# Nanobody contacts with a G/U mismatch-specific DNA glycosylase

The target is the G/U mismatch-specific DNA glycosylase from Burkholderiales.

Target sequence: MSTLLQALPPLLSTQTRVLILGSFPGIASLKAQQYYGHPQNQFWKILQTVWPDGAPQQHAQSYAARCDWMLSKGLGLWDVYASCEREGSLDSNIRHAQLNDFAALARHCPDLQAVAHNGAESFKHAKYVQQVMASPMQDKPALEFCRLPSTSPANAAWRFERKLQVWRDLFVQHGLVKP

Starting nanobody, numbered sequentially rather than by an antibody scheme: EVQLVESGGGLVQPGGSLRLSCAASGRTDRILVMAWYRQAPGKGRELVAGINLFGATKYADSVKGRFTISRDNAKNTLYLQMNSLRPEDTAVYYCAAASTIGASGVSSTPAGYPYWGQGTLVTVSS

The two are predicted to dock like this:
């Protein structure tokens, strides 16, 4: 049995420097209408560890305030798939996926320096995203496209501290965090 | 740096139609959300309709089915088609723009919009 599902809208600012792309929201995230809403997903924990001085207050506040806090750090969020059919919550059950339209991002996020894929399913589409977002802008440095270790609880091969180091290094590289 | 100029307001009879336009100029690369607000005499500003870069829209309940928001990205112009106008639609209509798409997709509060036009008056009267 397959149900047609719609992804979450993007979180973006014209000051976003790093865009994090997942594949498609899990069931918990869709139900809550919140990115990385599963309690065991480590995305928000990584951000809170990287920026500890503001994160506890954002946890006590609404999801909208947490998103605004994240955007203020120079991050943006989206997923690669706009829609798909899926039974259950596993990425391996995704069928008939439609990609989001990335063409507008390059024009409206002029400070964007990197697109980082959160996990393998998202990273399968890195070449497509790179081709769509590769503008014929001669004077602008090329966008970096990279893969991050997945924040999903299914990523048992990576301990939290190892994931954190890779994520923090990317943020340092793009000036979002002091070295 | 972002300038918004509204046009298309005027006097119209109940049941009539108007089309408002908002031309954006300056740093239009900083615009991710555009919206129409209105302010009737003695009242605060209220959201009429909004649209973001990816086409997501939001309408006030009082205008659903009668008003349609759209935009022409090539011309950096926002439109509001207003049909079946009523006397309670009488207000100054403002164009607003924002540079952030947050969790709500289109903000319903004026504080979320740093850029505003001067307004155009719509009067619906017999």
């Amino acid at each position: 049995m397959s149900t047609l599902l719609q992804a979450l809208p993007p979180l973006l600012s014209t000051q976003t420097r790093v865009l994090i792309l997942g594949s498609f929201p899990g069931i918990a995230s869709l139900k809550a209408q919140q990115y990385y809403g599963h309690p065991q997903n480590q995305f928000w924990k990584i951000l809170q560890t990287v920026w500890p001085d503001g994160a506890p207050q954002q946890h006590a506040q609404s999801y909208a305030a947490r998103c605004d806090w994240m955007l203020s750090k120079g991050l943006g969020l989206w997923d690669v798939y706009a829609s798909c059919e899926r039974e259950g919550s596993l990425d391996s059950n995704i069928r008939h996926a439609q990609l989001n339209d990335f063409a507008a991002l390059a024009r409206h996020c002029p400070d964007l320096q990197a697109v980082a894929h959160n996990g393998a399913e998202s990273f399968k589409h890195a070449k497509y995203v790179q081709q769509v977002m590769a503008s014929p802008m001669q004077d602008k440095p090329a966008l970096e496209f990279c893969r991050l270790p997945s924040t999903s609880p299914a990523n048992a091969a990576w301990r939290f501290e190892r994931k954190l180091q890779v994520w923090r290094d990317l943020f340092v590289q793009h000036g979002l965090v002091k070295p | 740096e972002v300038q918004l100029v509204e046009s298309g307001g005027g006097l119209v009879q109940p049941g009539g139609s108007l089309r408002l336009s908002c031309a954006a100029s300056g740093r239009t690369d900083r615009i991710l959300v555009m919206a129409w607000y209105r302010q009737a005499p003695g009242k605060g500003r209220e959201l009429v309709a909004g649209i973001n870069l990816f086409g997501a829209t939001k309408y006030a309940d009082s205008v659903k089915g009668r008003f349609t928001i759209s935009r022409d990205n090539a011309k950096n112009t926002l439109y509001l088609q207003m049909n079946s106008l009523r006397p309670e639609d009488t207000a100054v209509y403002y164009c607003a723009a924002a540079s952030t798409i947050g969790a709500s997709g289109v903000s319903s509060t004026p504080a979320g919009y740093p850029y505003w036009g001067q307004g155009t008056l719509v009067t619906v009267s017999s």

All structures and outcomes here are computed, not measured, and each effect comes from comparing predicted interfaces.

## The CDR loops around target T14 and H108

Round 1 makes the binder substitutions L53->F/T100->I, and predicted affinity decreases from that of the starting design. In CDR2, F53 keeps leucine's contact with target H108 and adds target A104. In CDR3, T100 rests against target S13, whereas I100 only grazes target L12, S13 and L71. The looser fit there may outweigh the added contact.

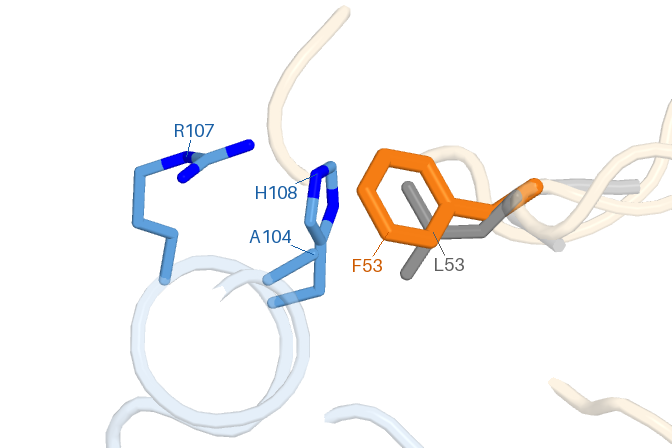
L53->F, with the old side chain in gray, the new one in orange and target A104, R107 and H108 in blue. In every panel, a dashed line is a polar contact in that particular model; some don't hold up in repeat predictions, and the text doesn't count them.

In round 2, T28->R/L53->I/S99->Y lowers computed binding. Position 28 in CDR1 gives up a faint contact with target H108, while I53 still meets that histidine. Y99, like serine, lies against target T14 and shares a backbone hydrogen bond with it. These small differences do not explain the decrease.

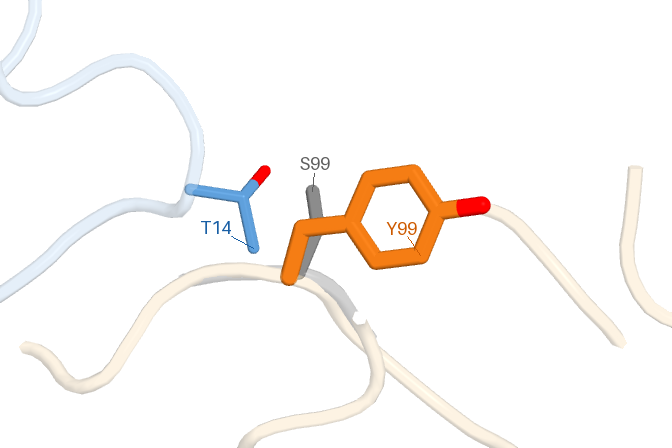
S99->Y beside target T14.

Round 3 tries D29->T/L32->P in CDR1, and predicted affinity falls sharply. L32 normally touches target L12, S13, T14 and H108, while D29 only skims the surface. The variant cannot be placed reliably on the target. Proline may both remove that packing and distort the loop, although its effect is not isolated.

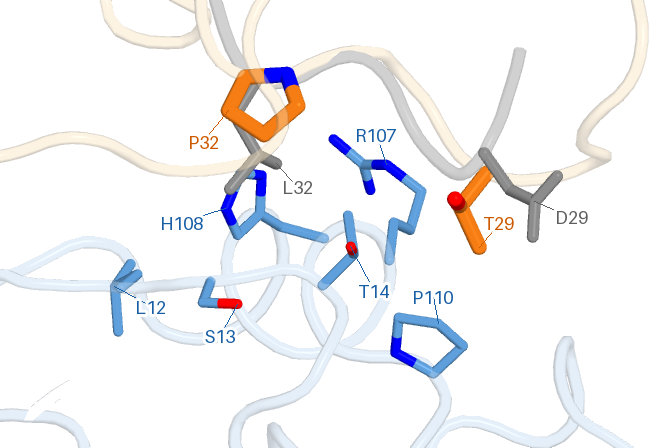
D29->T/L32->P near target L12, S13, T14 and H108.

## CDR2 and CDR3 along the target's L12 strand and Y63 helix

With L53->S/T100->F/A103->L in round 4, computed binding goes far down, and no dependable complex emerges. The original residues contact target H108, target S13 and the target helix bearing Y63, A64 and C67, respectively. Serine offers less nonpolar surface, and the two larger side chains may fit poorly.

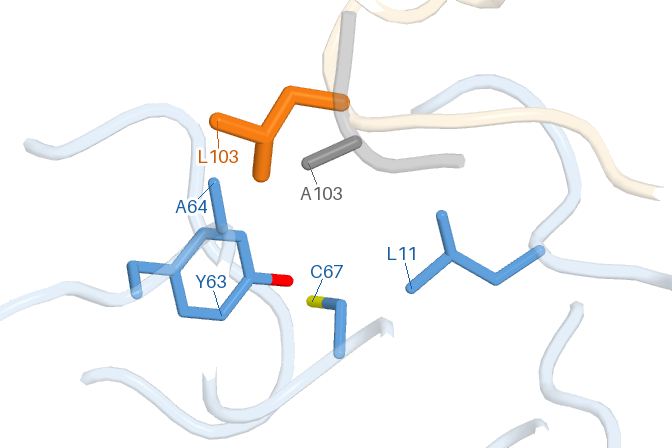
A103->L facing target L11, Y63, A64 and C67.

Round 5 brings F54->I/T100->V, and predicted affinity decreases. The binder's F54 covers a hydrophobic patch of target P10, L12 and W78, of which I54 misses L12. V100 sits only loosely by target S13, though binder I101 gains target P10. Valine is shaped like threonine, so the missing hydroxyl may matter, but either substitution could be responsible.

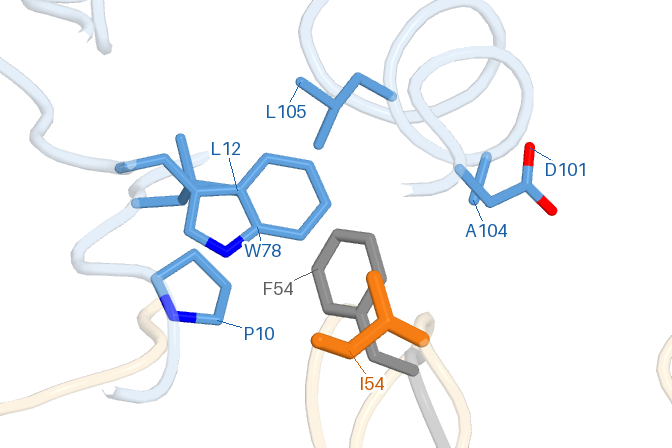
F54->I among target P10, L12 and W78.

For T100->N/I101->E in round 6, computed binding drops steeply. In the running best, still the starting design, the backbone of I101 hydrogen-bonds to that of target L12. The variant's position is uncertain. A plausible cause is the cost of putting glutamate's charge in nonpolar surroundings.

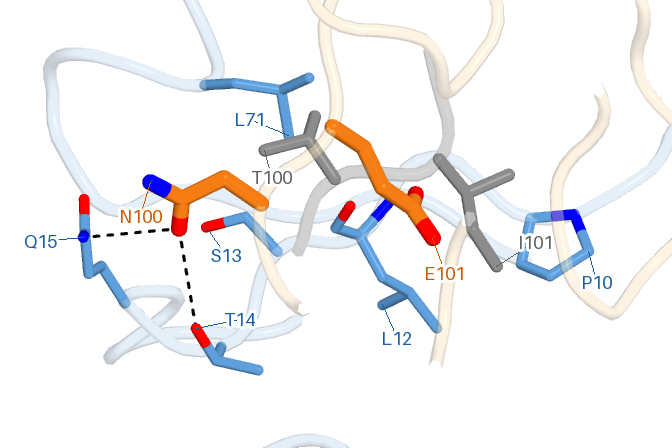
T100->N/I101->E along target P10, L12, S13 and T14.

Round 7 pairs L53->I/S99->Q, and predicted affinity increases, making this the running best. Both positions keep their partners, target H108 and T14. Elsewhere, binder R30 gains target P110, and binder F54 reaches target A104 and L105, suggesting that the loops settle more closely. Round 2 also contains L53->I, so that substitution does not guarantee a gain.

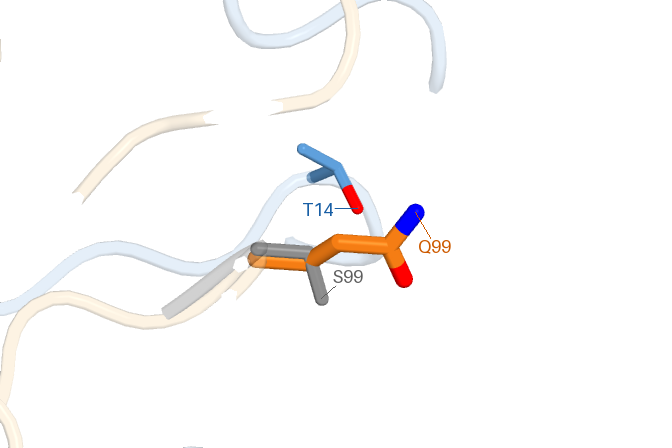
S99->Q next to target T14.

In round 8, R30->L/A103->P/A111->S raises computed binding, and all three substitutions are carried forward. L30 retains target T14 but lets go of P110. P103 keeps target Y63 and C67 and trades A64 for L11, while position 111 has no lasting contact before or after. Proline may stiffen CDR3 in a useful shape, but it cannot be credited alone.

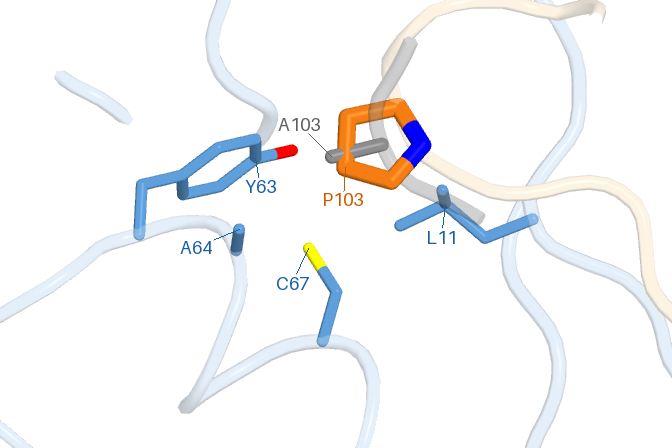
A103->P against target L11, Y63, A64 and C67.

## The target's W78 patch and its surroundings

Round 9 introduces F54->R/I101->M/G105->N, with a large decrease in predicted affinity. Beforehand, F54 lies on target P10, L12, W78 and A104, I101 meets target P10 and L12, and G105 brushes target P9. Afterwards, no binding mode is convincing. Arginine's charge probably suits the hydrophobic patch poorly.

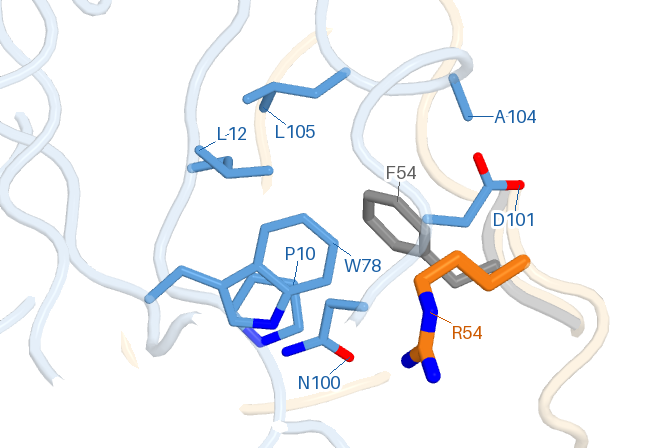
F54->R laid onto the earlier design's pose, with target P10, L12, W78 and A104.

F54->V/T100->Y/P103->V sends computed binding down in round 10. V54 holds only target P10 and W78, and V103 exchanges target L11 for A64. Y100 leans on target S13, but binder D29 loses a backbone hydrogen bond to target H108. Valine may be too short to stand in for the ring at 54.

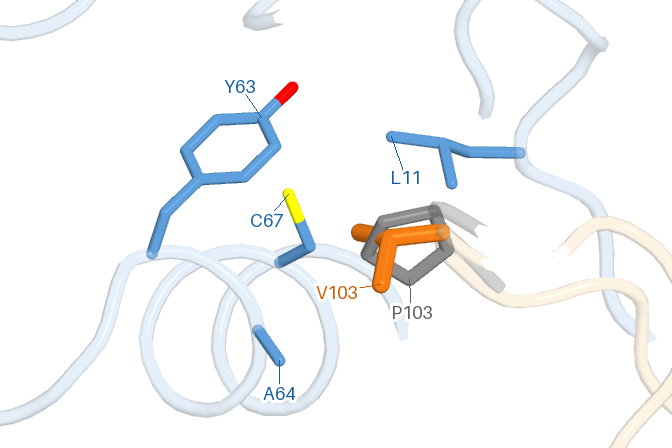
P103->V by target L11, Y63, A64 and C67.

Round 11 tests I53->R/G105->V, and predicted affinity decreases greatly. I53 sits against target H108 and G105 lightly touches target P9, but their replacements have no trustworthy placement. Arginine could be repelled by nearby target R107, or valine could restrict a backbone shape that glycine allows.

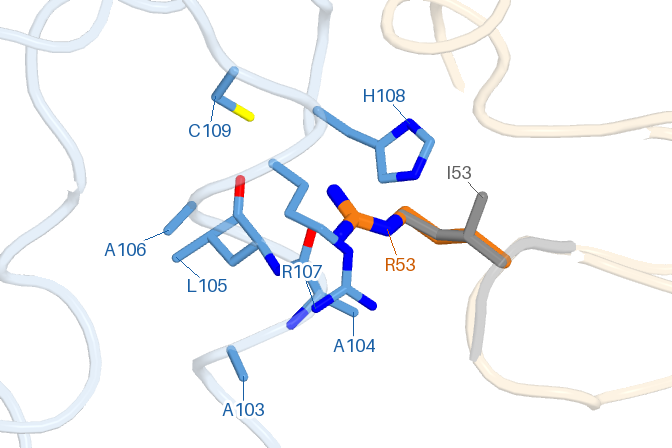
I53->R overlaid on the earlier design's pose, near target A104, R107 and H108.

In round 12, I53->T/F54->H takes computed binding far below the running best and leaves the complex ill defined. The original pair spans target H108 and the W78 patch. Both replacements are more polar, so burying them would be expected to cost more.

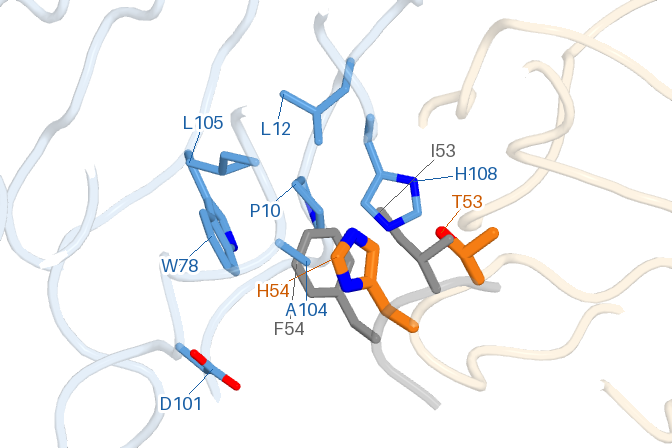
I53->T/F54->H with target P10, L12, W78 and H108.

## The rim of the interface and target H108

Round 13 makes N52->D/G112->D, and predicted affinity increases, so both substitutions join the running best. Neither position contacts the target consistently, before or after. Binder T100 closes onto target S13, while binder D29 loses its backbone hydrogen bond to target H108. The contacts leave the gain unexplained, though added negative charge or altered loop shape could act indirectly.

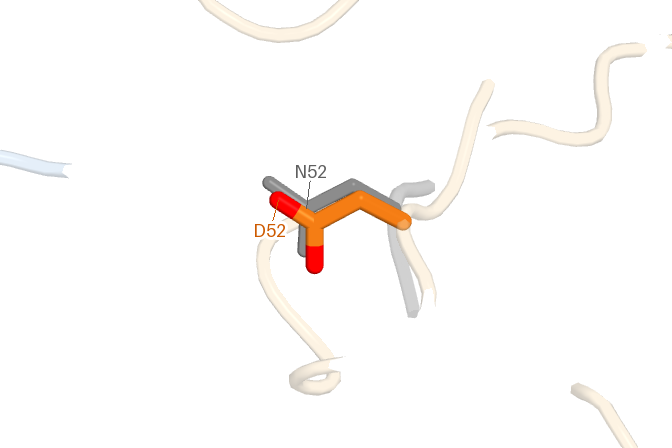
N52->D, with no target residue close enough to be drawn.

With R27->K/I53->T in round 14, computed binding goes down. K27 loses arginine's light touch on target P110, and binder T100 comes away from target S13. Yet T53 stays on target H108 and adds a hydrogen bond to it, while binder D29 gains a salt bridge to target R107 and a backbone hydrogen bond to target H108. New polar contacts may not repay the cost of displacing water.

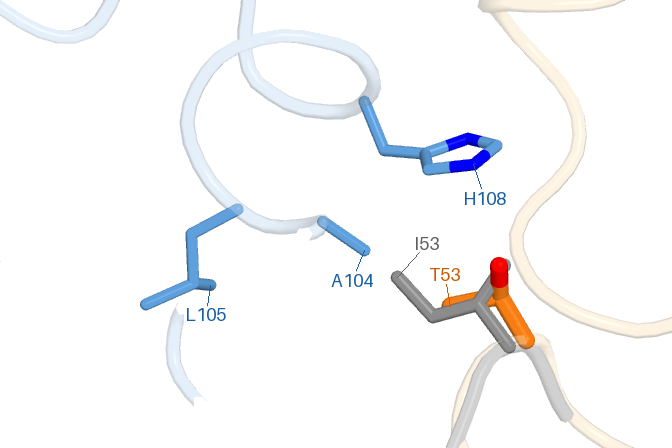
I53->T beside target A104, L105 and H108.

## Side chains around target P10 and L12

Round 15 combines L30->A/F54->V/P103->Y, and predicted affinity falls a long way. L30 now reaches target T14 and P110, whereas A30 merely grazes T14. V54 gives up target L12, A104 and L105, Y103 gives up target L11, and binder L32 slips off target T14. Packing thins in all three loops, and the losses probably add up.

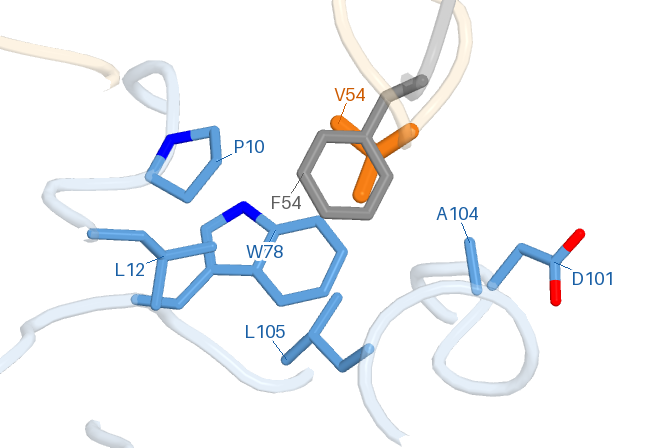
F54->V amid target P10, L12, W78, A104 and L105.

In round 16, F54->L/Q99->T leaves computed binding about the same, and the running best stands. T99 preserves the packing and backbone bond with target T14 but lacks glutamine's extra hydrogen bond, and binder L30 loses target P110. L54 keeps only target P10 and W78, just as isoleucine and valine do, so that reduced reach alone cannot explain the earlier decreases. Leucine may fit better than those beta-branched residues, or T99 may compensate.

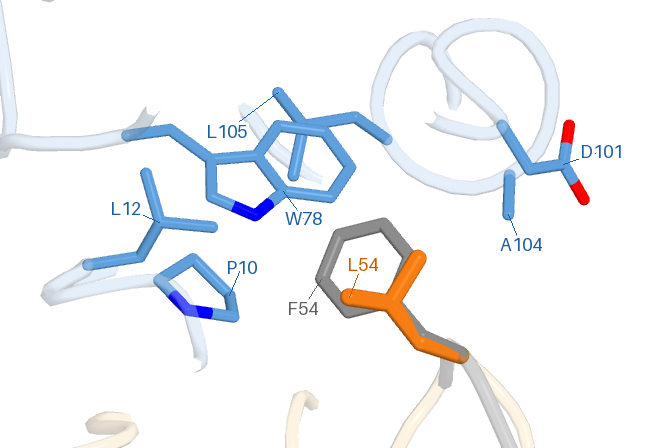
F54->L with target P10, L12, W78, A104 and L105.

Round 17 tries D29->F/F54->L, and predicted affinity decreases sharply, with no reliable arrangement of the two proteins. In the running best, D29 lightly touches target T14 and R107 through P110. Since L54 is tolerated in round 16, suspicion falls on the bulky ring at 29, although position 99 also differs between these variants.

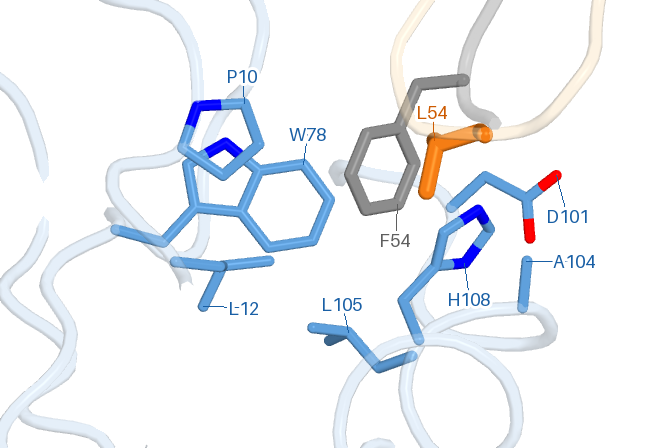
F54->L near target P10, L12, W78 and H108.

For R27->K/T100->Y/I101->V in round 18, computed binding goes down heavily. K27 leaves target P110, and binder F54 loses target A104. However, V101 keeps isoleucine's contacts, Y100 adds target L71 to S13, and binder D29 bonds to target R107 and H108 as in round 14. The contacts do not account for so large a fall.

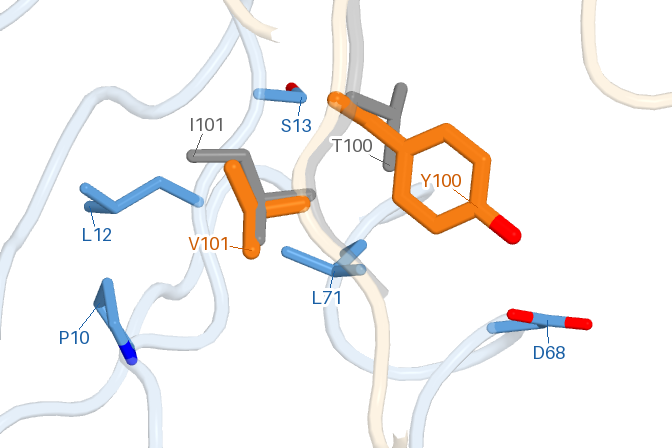
T100->Y/I101->V alongside target P10, L12, S13 and L71.

## The interface as a whole

The best design overall comes from round 13. It carries R30->L/N52->D/L53->I/S99->Q/A103->P/A111->S/G112->D, and its predicted affinity is far above that of the starting nanobody.

Final sequence: EVQLVESGGGLVQPGGSLRLSCAASGRTDLILVMAWYRQAPGKGRELVAGIDIFGATKYADSVKGRFTISRDNAKNTLYLQMNSLRPEDTAVYYCAAAQTIGPSGVSSTPSDYPYWGQGTLVTVSS

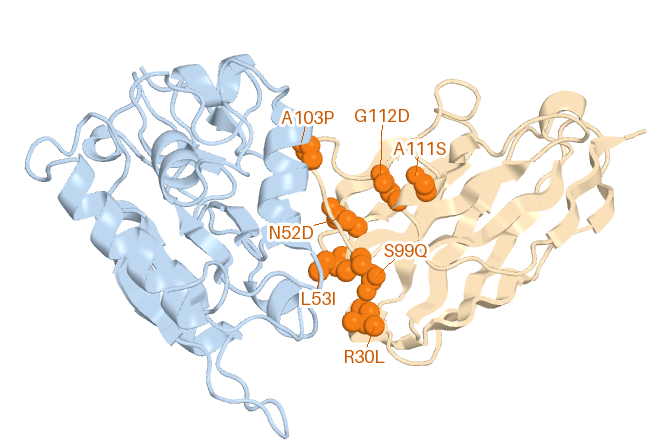
The whole final complex, with the target pale blue, the binder pale orange and side chains that differ from the start as orange spheres.

The predictions favor a binder that combines backbone hydrogen bonds with nonpolar packing. In CDR3, Q99 and I101 bond to the backbone of target T14 and L12, with the small, polar T100 on target S13 between them and the compact P103 against target L11, Y63, A64 and C67. In CDR2, they favor an aliphatic residue at 53 on target H108, and a large hydrophobic one at 54, phenylalanine or possibly leucine, on the target's W78 patch. In CDR1, the nonpolar L32 bridges the target's L12 strand and H108, L30 covers target T14 and P110, and I31 makes a backbone hydrogen bond to target H108. Aspartates at 52 and 112 are favored as a pair, without steady contacts of their own.

The predictions disfavor designs with charged or polar residues at 53 and 54, valine or isoleucine at 54, proline at 32, a bulky ring at 29, or replacements for T100, I101 and G105. Each of these is seen only alongside other substitutions, so they are cautions rather than firm rules.